# Mutating a nanobody against KefF

The target is KefF, the glutathione-regulated potassium-efflux system ancillary protein from Pseudomonadota.

Target sequence: MHALIVVSHPLPDSLTHSVATAIAQGIAESDPQNSSELADLTQEGFNPTFTAEDMAAFHLTGATPAEVVAEQSRIDKADALVLVFPVYWWSMPGLLKGWIDRVFSNGWAYEETADGNVVKKLGRLRVHLVALGAASQKNLRYSRVYRCV

Starting nanobody, numbered sequentially: QVQLVESGGGSVQAGGSLRLSCAASGNTSSIRQMGWFRQGPGKEREGVASIDTNFGITYYTDSVKGRFTISQDNAKNTIYLQMNSLKPEDTAMYFCAGGKRRYVKLLDPELFDYWGRGTQVTVSS

The predicted pose of the binder on its target:
Amino acid sequence: MHALIVVSHPLPDSLTHSVATAIAQGIAESDPQNSSELADLTQEGFNPTFTAEDMAAFHLTGATPAEVVAEQSRIDKADALVLVFPVYWWSMPGLLKGWIDRVFSNGWAYEETADGNVVKKLGRLRVHLVALGAASQKNLRYSRVYRCV
Amino acid sequence: QVQLVESGGGSVQAGGSLRLSCAASGNTSSIRQMGWFRQGPGKEREGVASIDTNFGITYYTDSVKGRFTISQDNAKNTIYLQMNSLKPEDTAMYFCAGGKRRYVKLLDPELFDYWGRGTQVTVSS
């Protein structure tokens, strides 16, 4: 099994990074055939902004941006996607949300048919969310698992 | 425009130790993972060890576990390979490599983007 572990935090020495490290080490130790890739979106300088070029790709009128294709190729190798992030304003950081917005595009993550139906293309991918709060144990804090479209 | 320069190779008797160094220069901010590879006589280049420059995760091929240790300077421009309990089968040209992506438990040469010239390690019986 190969996992892609995506980390979104502005600081390199964060708890978010420590948790991602522990996940990668746990995956490596649990089975001899396991492997993973760590993607640090801040360090890699991923641009979260959804632009006209992205719109053209989603409408199938332009090429998918090379930066997005590179991220899609990372996911294509993976059986599991693990998103590790701090909770900001009860949600994901804007960087991680923008990565999702751009990467899960028409023609790769799903396909719109000529009659307007949507075909899901990532049913094989297991997605895990590891949301980290600064709040105490008094607030709910948990990992969520759901299937991407 | 990344340069990797190995040093510390040489000859040693079986059971001995050597320490390899690899200094990176140029656009080193693009390097996210570093590793050591080796190529013995008549063999394909094989992965030995890797270290992630940010998370500090290390990985070793089975044949060197417990004998070799990869490490990095806190300045993150230099990595080391401490090689203990050397065997004649460790004789090879050792290469430093740098990669733009961070893999755990994968030591394929194809996953690395920058390469040094190599340093020879010879272990006599």

All structures and binding changes here are computed predictions, not measurements.

## Round 1: T53I + R102Q + K105N

What happens when CDR3 gives up positive charge and CDR2 gains an isoleucine? Predicted binding is weaker, so the starting design remains the incumbent. Gln102 loses arginine's hydrogen bond to the target's Gln43, while Asn105 trades bonds to the target's Ala28, Asp31 and Pro32 backbone for one to Asn34. Position 53 makes no steady contact either way.

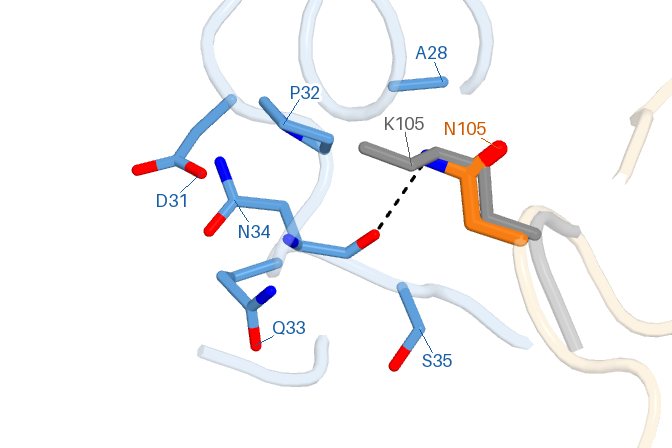
K105N near the target's Ala28, Pro32 and Asn34, with the old side chain gray, the new orange and target residues blue. In every panel, a dashed line is a polar contact in that particular model; the discussion ignores those that don't recur across predictions.

## Round 2: Y103Q + K105V + L106H

How does CDR3 take this reshuffle? Predicted binding is far weaker, with no reliable pose. Tyr103 and Leu106 had rested on the target's strand at Glu37 and Ser35, and valine cannot supply Lys105's side-chain hydrogen bonds. Any of these changes could be responsible.

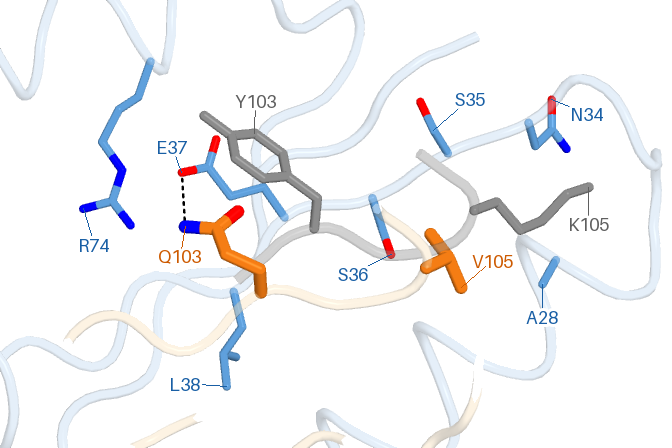
K105V and Y103Q beside the target's Ala28, Ser35 and Glu37.

## Round 3: R32E + V104T + L106A

Can the nanobody accept a CDR1 charge reversal and less greasy CDR3 residues? Predicted binding falls sharply, and no convincing complex forms. Arg32 lay against the target's Glu44, which would plausibly repel a glutamate. Threonine could keep Val104's backbone bond to the target's Ser36, but alanine offers less packing surface than Leu106.

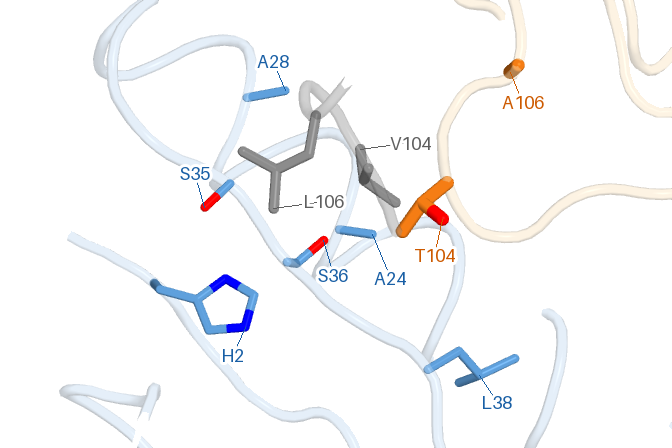
V104T and L106A near the target's Ala24, Ser35 and Ser36.

## Round 4: F55H + R101E + K105S

What about a more polar ring and fewer basic residues? The result is much weaker predicted binding and an uncertain placement. CDR2's Phe55 had covered the target's Val7, His17, Leu38 and Asp40, a partly hydrophobic patch. CDR3's Arg101 formed a salt bridge with the target's Glu37, which glutamate cannot do.

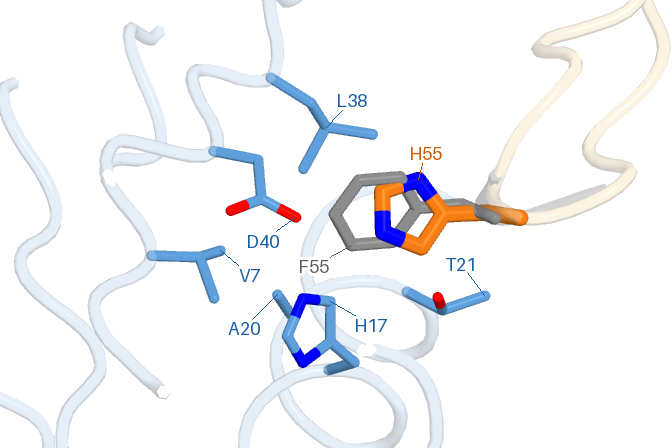
F55H, overlaid on the earlier pose, by the target's Val7, His17 and Leu38.

## Round 5: I57T + R101Y + K105I

Do uncharged replacements suit these positions? Predicted binding is much weaker, without a dependable pose. The mutations shrink Ile57, which touched the target's helix at Thr21, and remove both Arg101's charge and Lys105's hydrogen-bonding tip.

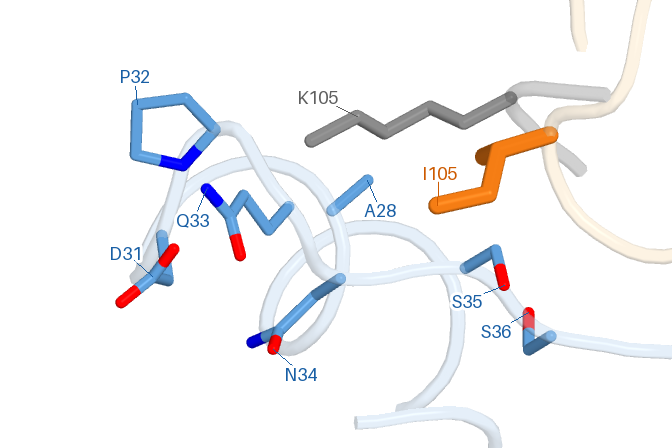
K105I, overlaid on the earlier pose, near the target's Ala28, Asp31 and Pro32.

## Round 6: N54T + R102Q

Is a pair of polar substitutions tolerated? Predicted binding weakens greatly, and the nanobody has no clear placement. Asn54 and Arg102 had hydrogen-bonded to the target's Asp40 and Gln43, respectively, so disturbing them together may loosen this region.

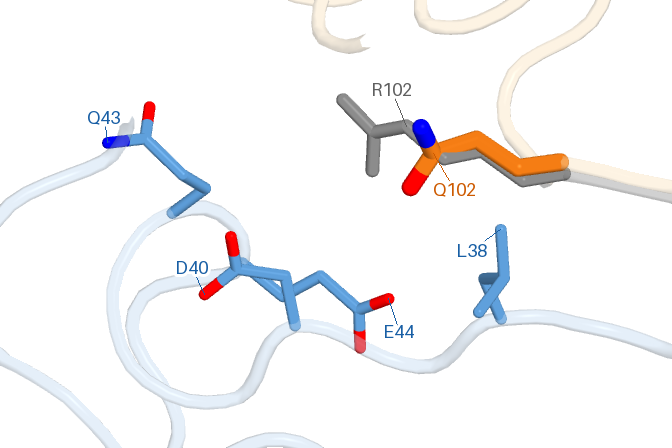
R102Q beside the target's Leu38, Gln43 and Glu44.

## Round 7: I31V + N54T + D108E

What do three conservative swaps do? They make predicted binding stronger, and this design becomes the incumbent. Thr54 gives up the bond to the target's Asp40 and only grazes the surface, while positions 31 and 108 make no lasting contact. The nanobody's Arg102 gains a salt bridge to the target's Glu44, which may help, but no single mutation can take credit.

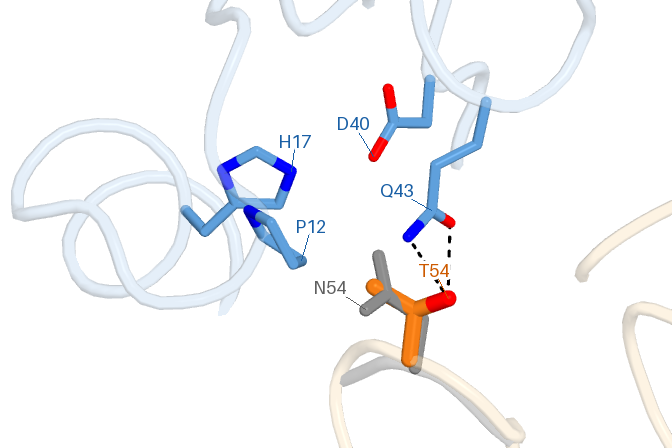
N54T near the target's Pro12, His17, Asp40 and Gln43.

## Round 8: F55Y + R101P + R102Y

How do two tyrosines and a proline fare? Predicted binding is far weaker, with no trustworthy pose. Replacing the arginines removes salt bridges to the target's Glu37 and Glu44. Proline also constrains the CDR3 backbone, and Tyr55 brings a hydroxyl to a partly greasy site.

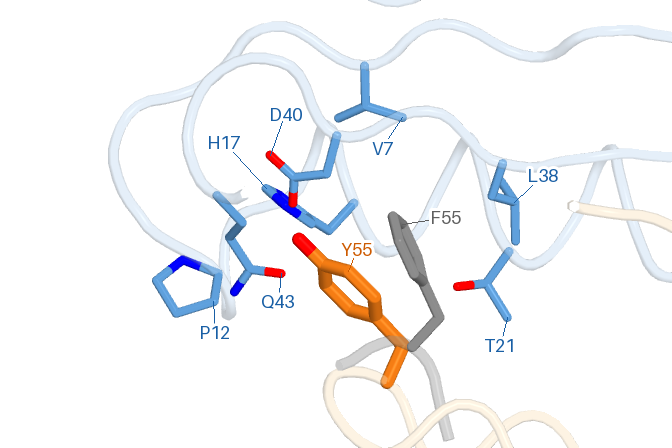
F55Y, overlaid on the earlier pose, by the target's Val7, His17 and Asp40.

## Round 9: D52T + K105N

What if CDR2 and CDR3 each shed a charge? Stronger predicted binding follows, and both mutations join the incumbent. Asn105 keeps lysine's contact with the target's Ala28 and its bond to the Asn34 backbone, while position 52 stays out of steady contact. Elsewhere, the nanobody's Ser29 bonds to the target's Gln43 and Thr54 settles against the target's Pro12, though the Glu44 salt bridge disappears. These mixed changes do not clearly explain the gain.

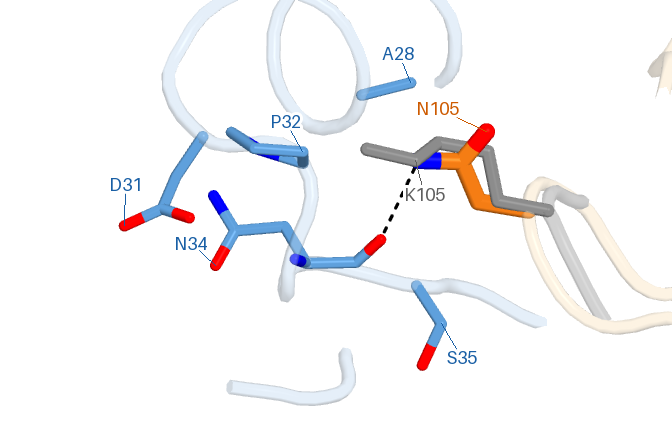
K105N beside the target's Ala28, Pro32 and Asn34.

## Round 10: S30I + T53I + R102Q

Do two isoleucines and a glutamine suit this background? Predicted binding is stronger, making this the new incumbent. Neither isoleucine steadily touches the target. Gln102 preserves hydrogen bonds to the target's Leu38 backbone and Gln43. The nanobody's Thr54 now bonds to Gln43 as Ser29 and Arg32 stop doing so, and Val104 nestles against the target's Ala24 and Leu38.

All of round 1's mutations are now carried forward, suggesting that their effect depends on the surrounding sequence.

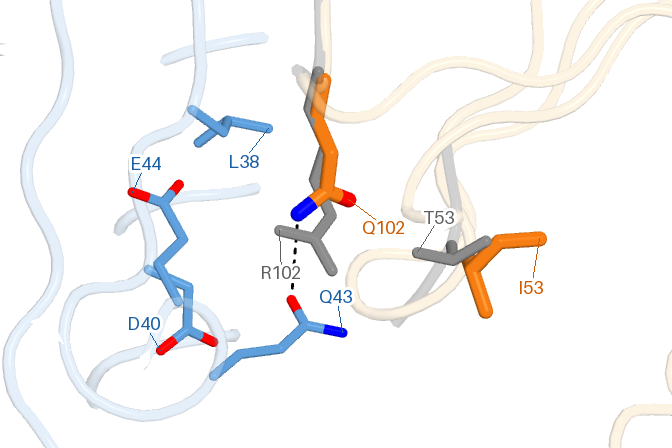
R102Q and T53I, with the target's Leu38, Asp40 and Gln43.

## Round 11: R32Y + R101V

Can tyrosine and valine stand in for arginines? Predicted binding drops steeply, leaving no credible pose. Arg32 sat by the target's Glu44 and Arg101 paired with its Glu37, so the loss of positive charge beside these acids is a plausible cause.

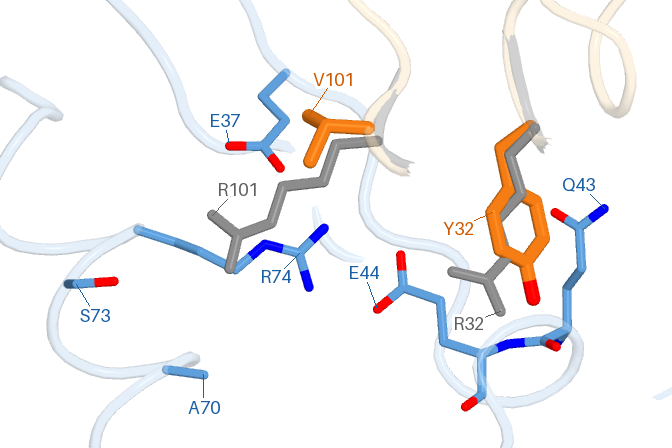
R101V and R32Y, overlaid on the earlier pose, near the target's Glu37, Gln43 and Glu44.

## Round 12: R101H + N105Y

What do rings bring to CDR3? They give far weaker predicted binding. His101 still hydrogen-bonds to the target's Glu37, but the salt bridge is gone. Tyr105 leans on the target's helix at Gln25 and Ala28, losing asparagine's bonds to the Pro32 and Asn34 backbone. The added packing apparently cannot replace those polar interactions.

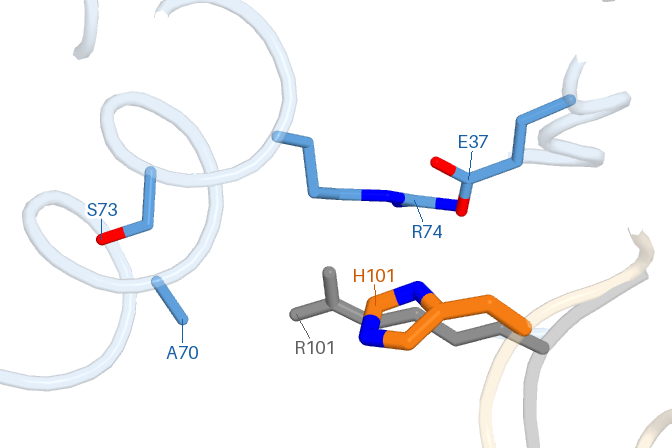
R101H beside the target's Glu37 and Arg74.

## Round 13: F55T + Y103H

How do smaller side chains behave at the aromatic positions? Predicted binding is much weaker, and the pose shifts. Thr55 leaves phenylalanine's patch for the target's Thr21, whereas His103 still touches the target's Glu37. That suggests, without isolating it, that Phe55 helps fix the nanobody's position.

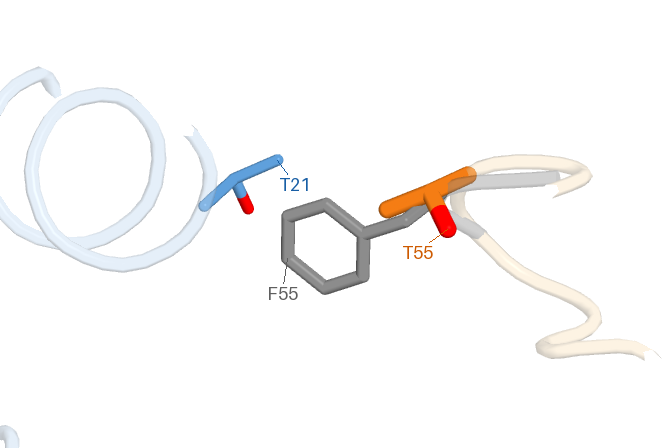
F55T near the target's Thr21, with the old binder overlaid on the new pose.

## Round 14: F55L + Y103K + L106N

Will leucine, lysine and asparagine serve here? Predicted binding weakens sharply, and the placement is unreliable. Leucine keeps Phe55's hydrophobicity but lacks its flat face. The other mutations alter the side chains lying on the target's Glu37 and Ser35, so the blame cannot be divided.

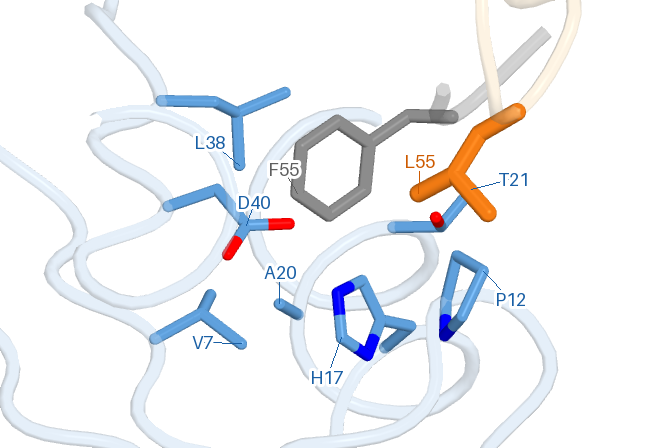
F55L, overlaid on the earlier pose, by the target's Val7, His17 and Leu38.

## Round 15: R101Y + N105E + L106Q

What follows from putting tyrosine, glutamate and glutamine into CDR3? Predicted binding is far weaker, with no settled pose. Tyr101 cannot form a salt bridge with the target's Glu37. Unlike asparagine, charged Glu105 cannot donate side-chain hydrogen bonds to the target's loop, and Gln106 makes a greasy contact polar.

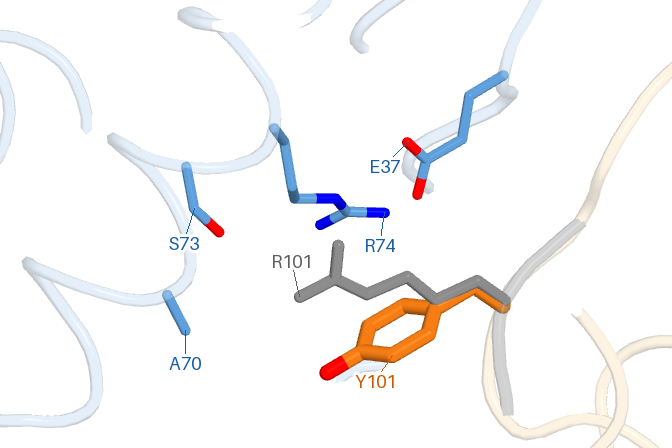
R101Y, overlaid on the earlier pose, near the target's Glu37 and Arg74.

## Round 16: R101S + Y103W + L106F

Does serine work alongside larger aromatics? Predicted binding is weaker. Ser101 only brushes the target's Glu37, and Phe106 hardly meets its Ser35. Trp103 spreads across the target's His2, Glu37 and Lys77, perhaps explaining why the setback is milder than in other rounds replacing Arg101.

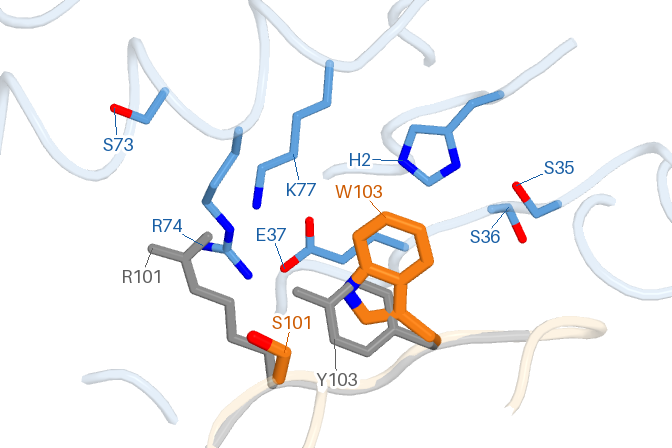
Y103W and R101S by the target's His2, Glu37 and Lys77.

## Round 17: F55I + Y103D

Can isoleucine and aspartate replace the rings? Much weaker predicted binding results, without a believable pose. Ile55 may cover the target's Val7 and Leu38 patch poorly, and Asp103 puts a negative charge where tyrosine lay against the target's Glu37.

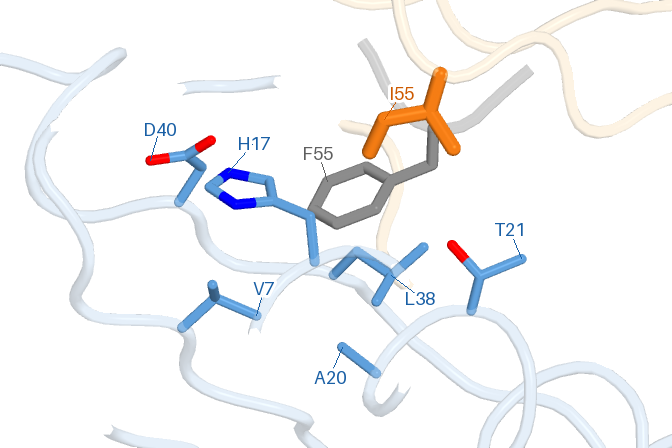
F55I, overlaid on the earlier pose, near the target's Val7, His17 and Leu38.

## The final design and what KefF wants

Round 10's design is the best overall, with a confidently modelled interface and far stronger predicted binding than the start. It carries S30I + I31V + D52T + T53I + N54T + R102Q + K105N + D108E.

Final sequence: QVQLVESGGGSVQAGGSLRLSCAASGNTSIVRQMGWFRQGPGKEREGVASITITFGITYYTDSVKGRFTISQDNAKNTIYLQMNSLKPEDTAMYFCAGGKRQYVNLLEPELFDYWGRGTQVTVSS

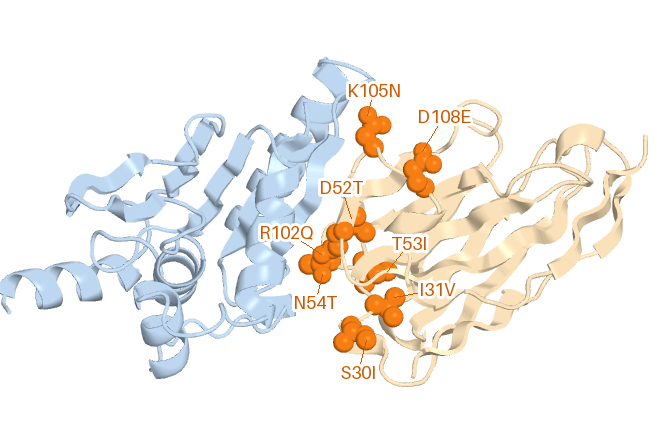
The final complex, with the target pale blue, the nanobody pale orange and mutated side chains as orange spheres.

The predictions favor a CDR3 that runs along the target's strand, with the backbone of Gln102 and Val104 bonded to the target's Leu38 and Ser36. Around this pairing, they favor a positive Arg101 and an aromatic Tyr103 at the target's Glu37, hydrophobic Val104 and Leu106, and a hydrogen-bond donor such as Asn105 facing the target's loop backbone.

In the other CDRs, they favor Phe55 on the target's Val7, His17, Leu38 and Asp40, Ile57 on its Thr21, and Arg32 beside its Glu44. The nanobody's neutral, polar Thr54 and Gln102 suit the target's Gln43.

The changes to avoid are replacing Phe55 or Arg101 and placing acids beside the target's Glu37 or Glu44. Every variant doing so has weaker predicted binding, though each carries other mutations too, so these preferences remain inferences.